# Side-chain substitutions in a minibinder against an HxlR-type protein

This site on an HTH hxlR-type domain-containing protein from Actinomycetes poses a mixed chemical problem. Its strands present nonpolar side chains alongside arginines, while its loops present a tryptophan, acidic residues and exposed backbone. A binder must cover the nonpolar surface without leaving the neighboring polar groups short of partners.

Target sequence: MPLRSDWSGNVCPIARGIDAVGDPWVLLILREVLAGARRFDDFKRRLDAADNVLSSRLSGMVSAGLLEARPYTTGPRPRVEYFPTRAATDALPILQAYAAWAHEHRPSENETPAFTVICGACGVASDRSEVCEHCGALLDVDHEVAWRRPGPWEGRLVTLG

Starting sequence of the 92-residue minibinder: MDFLEMVKEFYKALDEAEDVEAARAIKKKMLRGFDKYSDAFDEAAEELMKKNPNKGLEEKLREVGENMNAYQNKVFKVYFKKKYELLKKEEQ

Computed backbone of the complex, before any changes:
Amino acid sequence: MPLRSDWSGNVCPIARGIDAVGDPWVLLILREVLAGARRFDDFKRRLDAADNVLSSRLSGMVSAGLLEARPYTTGPRPRVEYFPTRAATDALPILQAYAAWAHEHRPSENETPAFTVICGACGVASDRSEVCEHCGALLDVDHEVAWRRPGPWEGRLVTLG
Amino acid sequence: MDFLEMVKEFYKALDEAEDVEAARAIKKKMLRGFDKYSDAFDEAAEELMKKNPNKGLEEKLREVGENMNAYQNKVFKVYFKKKYELLKKEEQ
């Protein structure tokens, strides 16, 4: 199923951004790779996506320069690990903006503990997507931003990158 | 491996860190350790609940999870305190 038109040449940068990362699975894969997922089975376990969907999206993200596939060997078959590129790490604030928007407009009672962006400079939770309102530091990989993510029994404190 | 023992090893390693880069590496290693421990706990908790679904067991398992959250938060606060100390030292 085609998701959208080709906007890679659009004069509007928002449209070009949507063209690159505006697929739900691409965004969710970005979320997981920045949170440390590297192998196909990591993504499959975390996302519960069909194998062909996941494989197609990962391959497309490599071709688009969002991920780098690096070979590794731990069995009879060669495998790859997927690492974020700079383009992917620079997408982190986009993901945080989705979370901030959803907290305001799509709240969930099942989010326990609440998803939280933690400033890497001061360690205080932030409601913002890009700049910590407490100390002014950027909320990105270069400045050690962290997440607290909900889990089935406990929250997880996650380093990004 | 005991969760509390892992926390103690983190505090010792962090106390011995001599610069910010060493402290960051120790934090990253500890968070990976917490994540692996959380995976093991989640699997064990789900198996126990599958075998013996009852509210008392569920409440105890959630209490353990809350305690793990509290220790993770405390560990992160200790890291930021140490990072601040090391940054001040480097400015001098």
């Amino acid at each position: 199923m085609p998701l959208r038109s080709d906007w890679s040449g659009n004069v509007c940068p928002i449209a070009r951004g949507i063209d690159a990362v505006g697929d739900p699975w691409v965004l969710l894969i970005l979320r997981e790779v920045l949170a440390g997922a590297r192998r196909f089975d990591d993504f499959k376990r975390r996302l519960d996506a069909a194998d062909n969907v996941l494989s197609s999206r990962l391959s497309g993200m490599v071709s688009a320069g969002l991920l780098e596939a690096r070979p590794y060997t731990t069995g009879p078959r060669p495998r790859v690990e997927y690492f974020p590129t700079r383009a992917a790490t620079d997408a982190l604030p986009i993901l945080q903006a989705y979370a901030a928007w959803a907290h305001e407009h799509r709240p969930s009672e099942n989010e326990t503990p609440a998803f939280t962006v933690i400033c890497g400079a001061c360690g205080v939770a932030s409601d913002r997507s890009e700049v910590c309102e407490h100390c002014g530091a950027l909320l990105d990989v270069d400045h050690e931003v962290a997440w607290r993510r909900p889990g089935p029994w406990e929250g997880r404190l996650v380093t990004l990158g | 491996m005991d969760f509390l023992e892992m926390v103690k090893e983190f505090y010792k390693a962090l106390d011995e860190a001599e610069d910010v880069e060493a402290a960051r590496a120790i934090k990253k290693k500890m968070l990976r350790g917490f994540d692996k421990y959380s995976d093991a706990f989640d699997e064990a908790a789900e198996e126990l609940m599958k075998k013996n679904p009852n509210k008392g067991l569920e409440e105890k398992l959630r209490e353990v999870g809350e305690n793990m959250n509290a220790y993770q938060n405390k560990v992160f606060k200790v890291y930021f305190k140490k990072k601040y100390e090391l940054l001040k030292k480097e400015e001098q």

All structures and binding effects here are predictions, and none of the binders has been made or assayed. The minibinder meets the target through helices 2 and 3. Every substitution is in the binder, and each variant is built from and compared with the current lead, initially the starting design.

## 1. Arg24Lys, Phe41Val and Phe76Leu

Together, Arg24Lys, Phe41Val and Phe76Leu are computed to be strongly unfavorable. In the current lead, Arg24 forms a salt bridge with target Glu144, Phe41 rests against target Trp153, and Phe76 covers target Ile118, Ala146 and Leu157. Shrinking both aromatic residues may remove too much nonpolar contact, but the variant cannot be placed reliably, so the cause is uncertain.

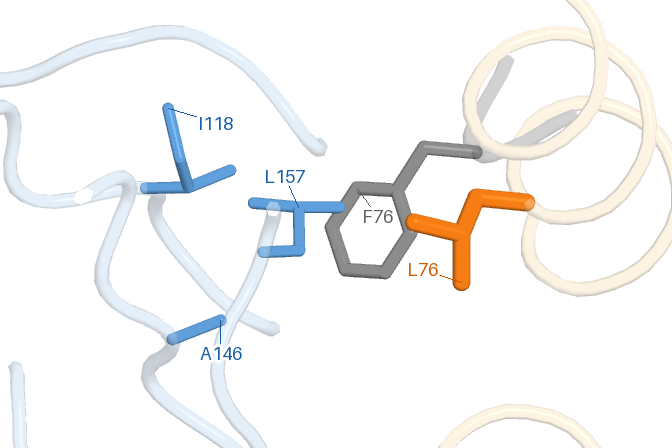
Phe76Leu beside target Ile118, Ala146 and Leu157, with the old side chain gray, the new one orange and target residues blue. In every panel, a dashed line is a polar contact in that particular model; some don't hold up in repeat predictions, and the text doesn't count them.

## 2. Asp42Asn and Asn69Ala

The pair Asp42Asn and Asn69Ala is computed to be unfavorable. On helix 2, neutral Asn42 still touches target Pro152 and Trp153 but gives up the salt bridge to Arg156. On helix 3, Ala69 cannot make the asparagine's hydrogen bond to the backbone of target Gly155. These losses apparently outweigh any relief of repulsion between binder Asp42 and target Glu154.

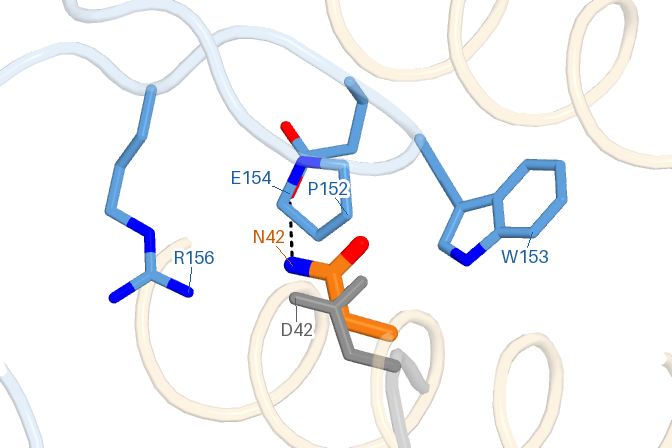
Asp42Asn with target Pro152, Trp153, Glu154 and Arg156.

## 3. Ser38Arg, Asn73Ser and Lys77Pro

Combining Ser38Arg, Asn73Ser and Lys77Pro is computed to be strongly favorable, and this variant becomes the current lead. Where Ser38 on helix 2 hydrogen-bonds to target Glu154, Arg38 reaches the backbone of target Pro152, Trp153 and Gly155. Arginine's spread of hydrogen-bond donors suits a loop with exposed carbonyls, although it brings positive charge near target Arg156.

On helix 3, Pro77 lies against target Cys122 and Gly123, where lysine has no lasting contact. Ser73 gives up a hydrogen bond to target Arg148, and the salt bridges from binder Arg24 and Asp35 also disappear. The new loop contacts plausibly more than compensate, but no single substitution can be credited.

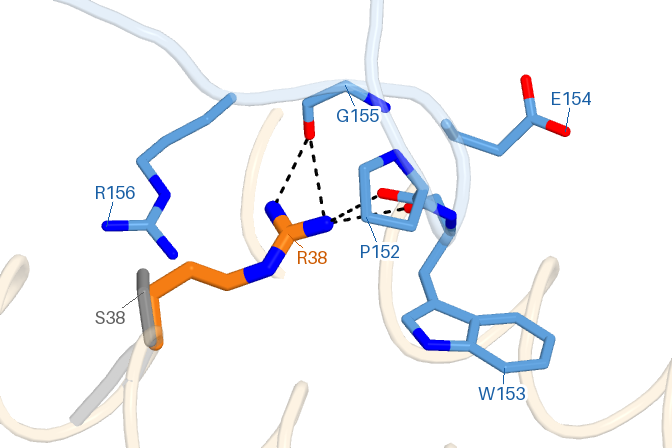
Ser38Arg with target Pro152 through Arg156, the old binder superposed on the new pose.

## 4. Asp42Asn, Asn69Ala and Tyr79Phe

A variant carrying Asp42Asn, Asn69Ala and Tyr79Phe is computed to be strongly unfavorable. Asn42 trades the salt bridge with target Arg156 for a hydrogen bond to the Glu154 backbone. Ala69 loses the bonds to the backbone of target Glu154 and Gly155, along with contact with Leu157. Phe79 touches target Glu144 as tyrosine does, making the other two substitutions the likelier cause.

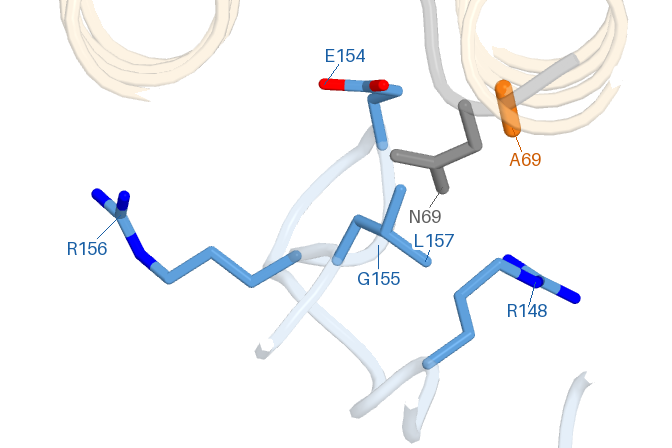
Asn69Ala with target Arg148, Glu154, Gly155 and Leu157.

## 5. Phe41Tyr, Leu61Ile and Glu66Pro

The joint effect of Phe41Tyr, Leu61Ile and Glu66Pro is computed to be strongly unfavorable. In the current lead, Phe41 and Leu61 contact target Trp153, and Glu66 lies against target Glu154. No dependable binding mode emerges for the variant. Proline may distort helix 3 here, or the added hydroxyl and altered branching may disturb the fit around the tryptophan.

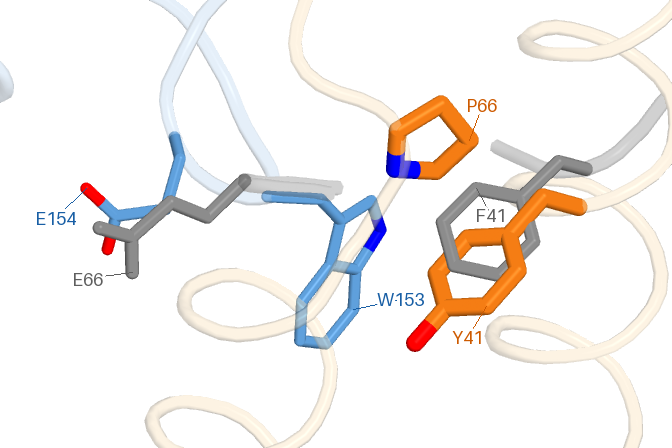
Glu66Pro and Phe41Tyr near target Trp153 and Glu154, the variant superposed on the earlier design's pose.

## 6. Asp42Val and Glu66Met

Asp42Val with Glu66Met is computed to be strongly unfavorable. Val42 stays against target Trp153 but cannot pair with Arg156, while Met66 keeps contact with target Glu154. The binder shifts, separating its Asn69 from target Gly155 and Leu157, and its Phe76 from target Ile118. The lost salt bridge may help hold the helices in register.

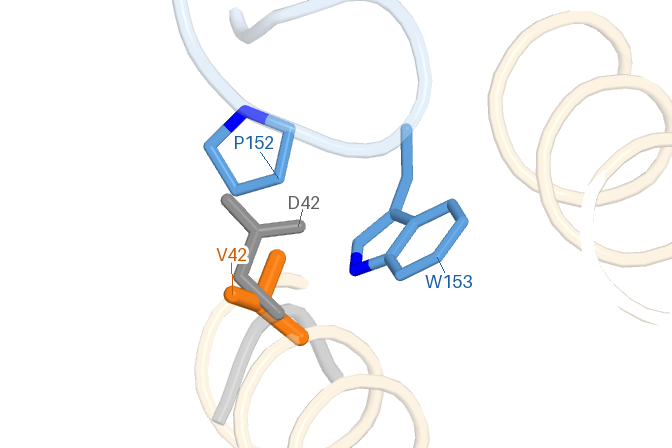
Asp42Val with target Pro152 and Trp153, the old binder superposed on the new pose.

## 7. Glu46Val, Glu66Leu and Pro77Ala

Introducing Glu46Val, Glu66Leu and Pro77Ala is computed to be strongly unfavorable. Leu66 still meets target Glu154, but Val46 loses a marginal contact with target Trp153, and Ala77 leaves target Cys122 and Gly123. The binder moves, drawing its Asp42, Ala45 and Met49 away from the tryptophan. Uncovering that ring probably contributes, although the substitution responsible is not isolated.

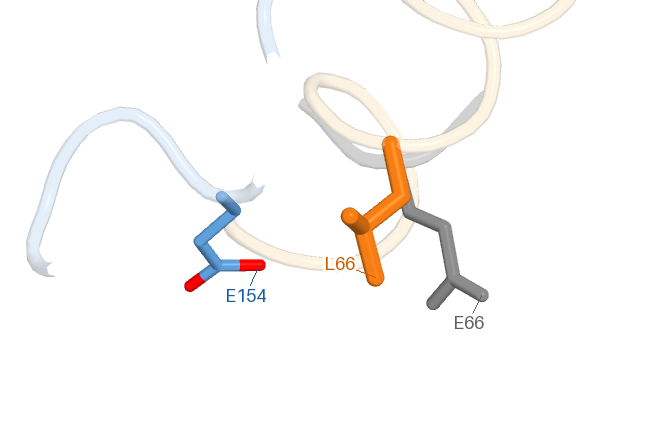
Glu66Leu beside target Glu154, the old binder superposed on the new pose.

## 8. Phe76Leu and Phe80Asn

Phe76Leu and Phe80Asn are together computed to be favorable, and both pass into the current lead. Leu76 retains target Ile118, Gly120 and Ala146 while releasing Leu157 and Thr159. A turn further along helix 3, Phe80 only leans on target Ala121 and His143, whereas Asn80 hydrogen-bonds to the backbone of target Gly120 and His143. A small amide may suit this polar edge better than a ring. Since Leu76 also occurs in variant 1, that earlier result probably depends on its other substitutions or its background.

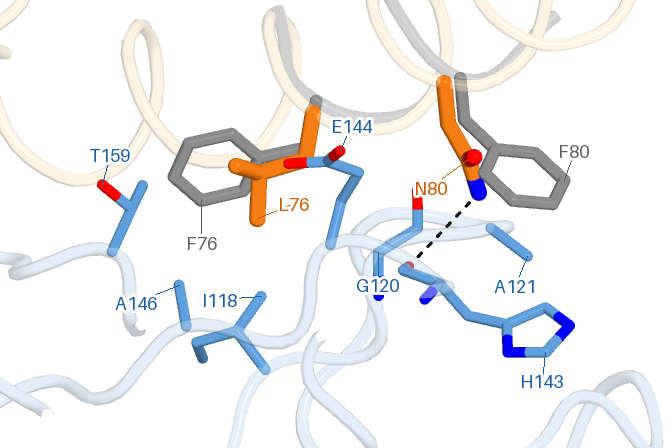
Phe76Leu and Phe80Asn with target Ile118, Gly120, His143, Glu144 and Ala146.

## 9. Asp42Asn and Asn69Ala

In this background, Asp42Asn plus Asn69Ala is computed to be strongly unfavorable. The bridge from position 42 to target Arg156 is lost again, as are the bonds from position 69 to target Glu154 and Gly155. Binder Arg38 also releases the backbone of target Pro152 and Trp153. New hydrogen bonds, from Asn42 to the target Glu154 backbone and from the Ala69 backbone to target Arg148, appear to be poor replacements.

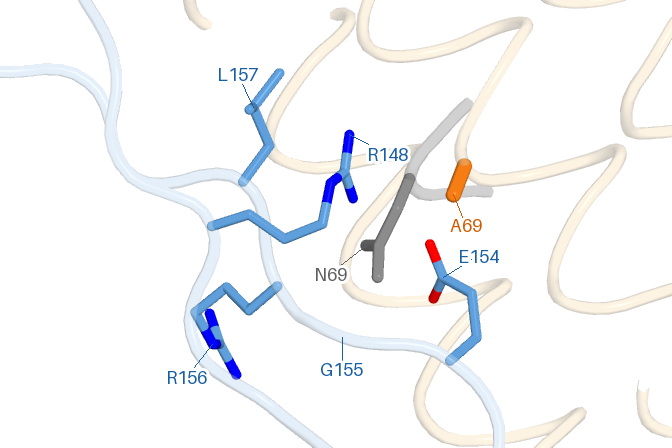
Asn69Ala with target Arg148 and Glu154 through Leu157.

## 10. Asp2Thr and Tyr79Phe

Asp2Thr with Tyr79Phe is computed to be roughly neutral and is not carried forward. Position 2 lies in a loop with no persistent target contact, and either ring at position 79 touches target Glu144, so the hydroxyl seems dispensable. Binder Asn80 loses its hydrogen bonds to the target backbone without evident cost, which cautions against attributing the gain in variant 8 to those bonds alone.

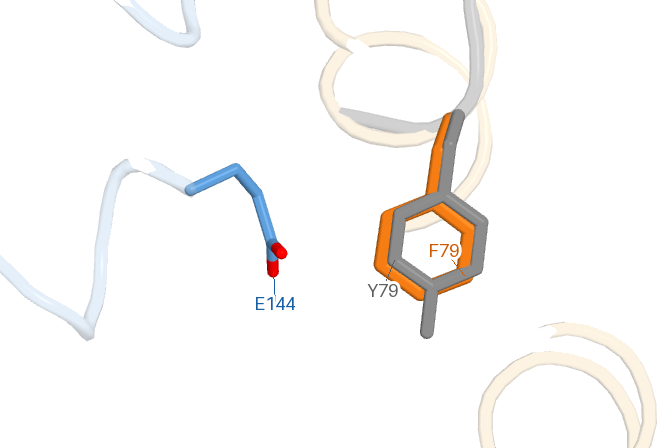
Tyr79Phe beside target Glu144.

## 11. Lys27Gln, Gly65Ala and Pro77Tyr

As a set, Lys27Gln, Gly65Ala and Pro77Tyr are computed to be strongly unfavorable. Gln27 on helix 2 only grazes target Glu144, with which lysine forms a salt bridge. Tyr77, despite its size, does not keep proline's contact with target Cys122 and Gly123. Ala65 fits more closely against target Trp153 than glycine does, apparently too small a gain to offset the losses.

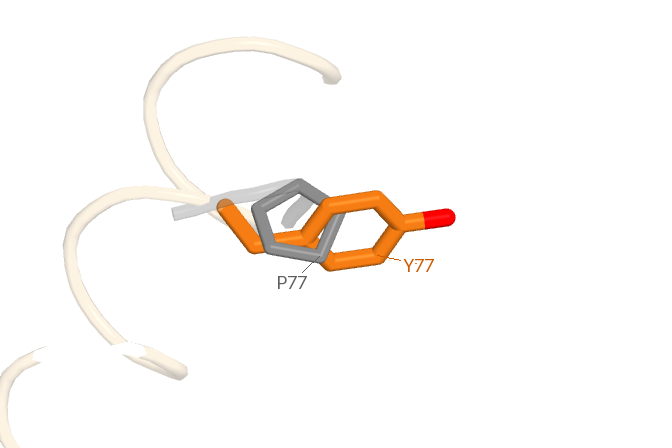
Pro77Tyr, with the old binder superposed on the new pose and no target residue near enough to draw.

## 12. Leu61Val and Leu76Ile

Pairing Leu61Val with Leu76Ile is computed to be strongly unfavorable. In the current lead, Leu61 contacts target Trp153, and Leu76 contacts target Ile118, Gly120 and Ala146. Both replacements are beta-branched, which changes their shape and suits a helix less well. This explanation is tentative because the modelled complex is too uncertain to show new contacts.

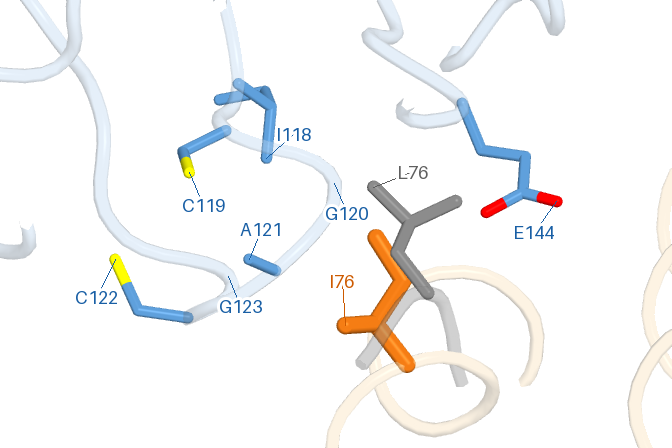
Leu76Ile with target Ile118 through Gly123 and Glu144.

## 13. Glu63Lys, Gly65Ala and Asn69Ala

The combination of Glu63Lys, Gly65Ala and Asn69Ala is computed to be unfavorable. Neither residue at position 63 steadily engages the target, and Ala65 again meets target Trp153. Ala69 exchanges the bonds to target Glu154 and Gly155 for one from its own backbone to target Arg148. A penalty with binder Asp42 intact suggests that Asn69 matters in its own right, though Gly65Ala could contribute.

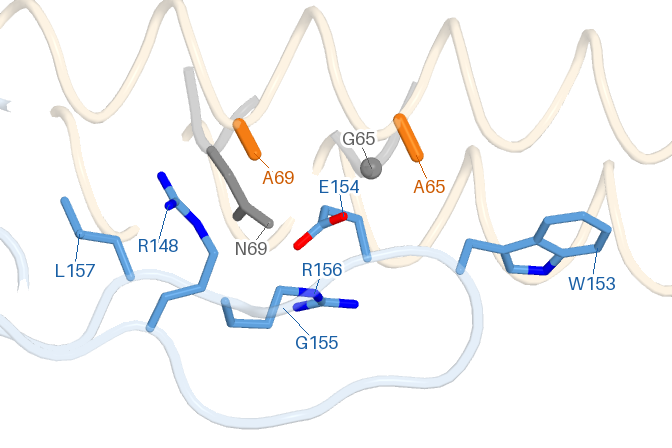
Asn69Ala and Gly65Ala with target Arg148 and Trp153 through Leu157.

## 14. Gln72Leu and Asn80Asp

Gln72Leu together with Asn80Asp is computed to be strongly unfavorable. Leu72 touches target Leu157 as glutamine does. Asp80 lacks the amide's hydrogen bonds to target Gly120 and His143 and places a negative charge beside target Glu144. Because variant 10 tolerates losing those bonds, charge repulsion is the more plausible explanation.

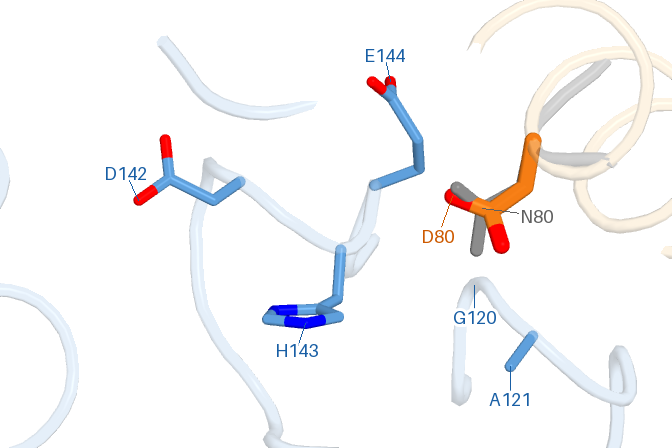
Asn80Asp with target Gly120, Asp142, His143 and Glu144.

## 15. Glu46Asp and Glu66Arg

The net effect of Glu46Asp and Glu66Arg is computed to be about neutral, leaving the current lead in place. Asp46 turns a glancing contact with target Trp153 into a hydrogen bond, and Arg66 replaces a like-charge approach to target Glu154 with a salt bridge. The cost of removing water from these groups, or binder Arg38's lost bond to target Pro152, may cancel the gains.

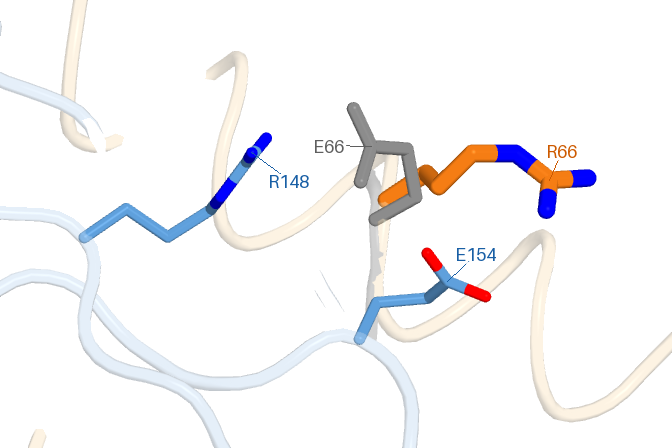
Glu66Arg with target Arg148 and Glu154.

## The final design and what the target asks of a binder

Variant 8 is the best design overall, with predicted binding far more favorable than that of the starting design. It carries Ser38Arg, Asn73Ser, Phe76Leu, Lys77Pro and Phe80Asn.

Final sequence: MDFLEMVKEFYKALDEAEDVEAARAIKKKMLRGFDKYRDAFDEAAEELMKKNPNKGLEEKLREVGENMNAYQSKVLPVYNKKKYELLKKEEQ

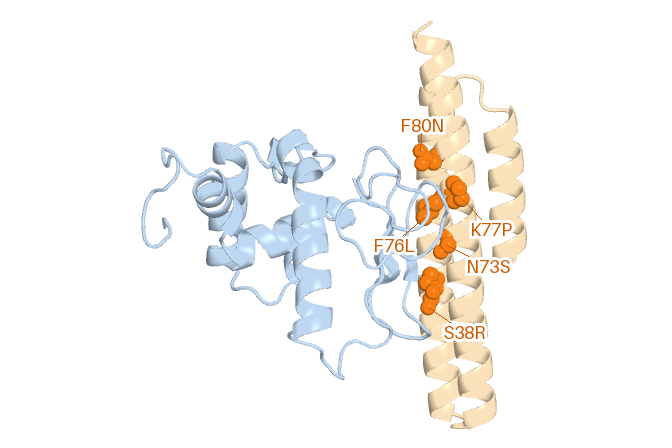
The final complex, with the target pale blue, the binder pale orange and side chains that differ from the start as orange spheres.

The predictions favor a largely nonpolar cradle for target Trp153, including binder Phe41, Ala45, Met49 and Leu61, together with Leu76 over target Ile118 and Ala146 and Pro77 against target Cys122 and Gly123. Around these contacts, they favor side chains that hydrogen-bond to exposed loop backbone: arginine at binder position 38 and asparagine at 69 and 80. They also favor keeping complementary charges, with binder Asp42 facing target Arg156 and binder Lys27 facing target Glu144.

Because the substitutions come in groups, preferences at single positions remain inferences. Within that limit, the predictions argue against neutralizing binder Asp42, truncating Asn69, replacing Pro77, putting an acid at position 80, or using beta-branched residues at 41, 61 and 76. Positions 46, 66 and 79 appear more tolerant, although variants with proline or a nonpolar residue at 66 fare poorly.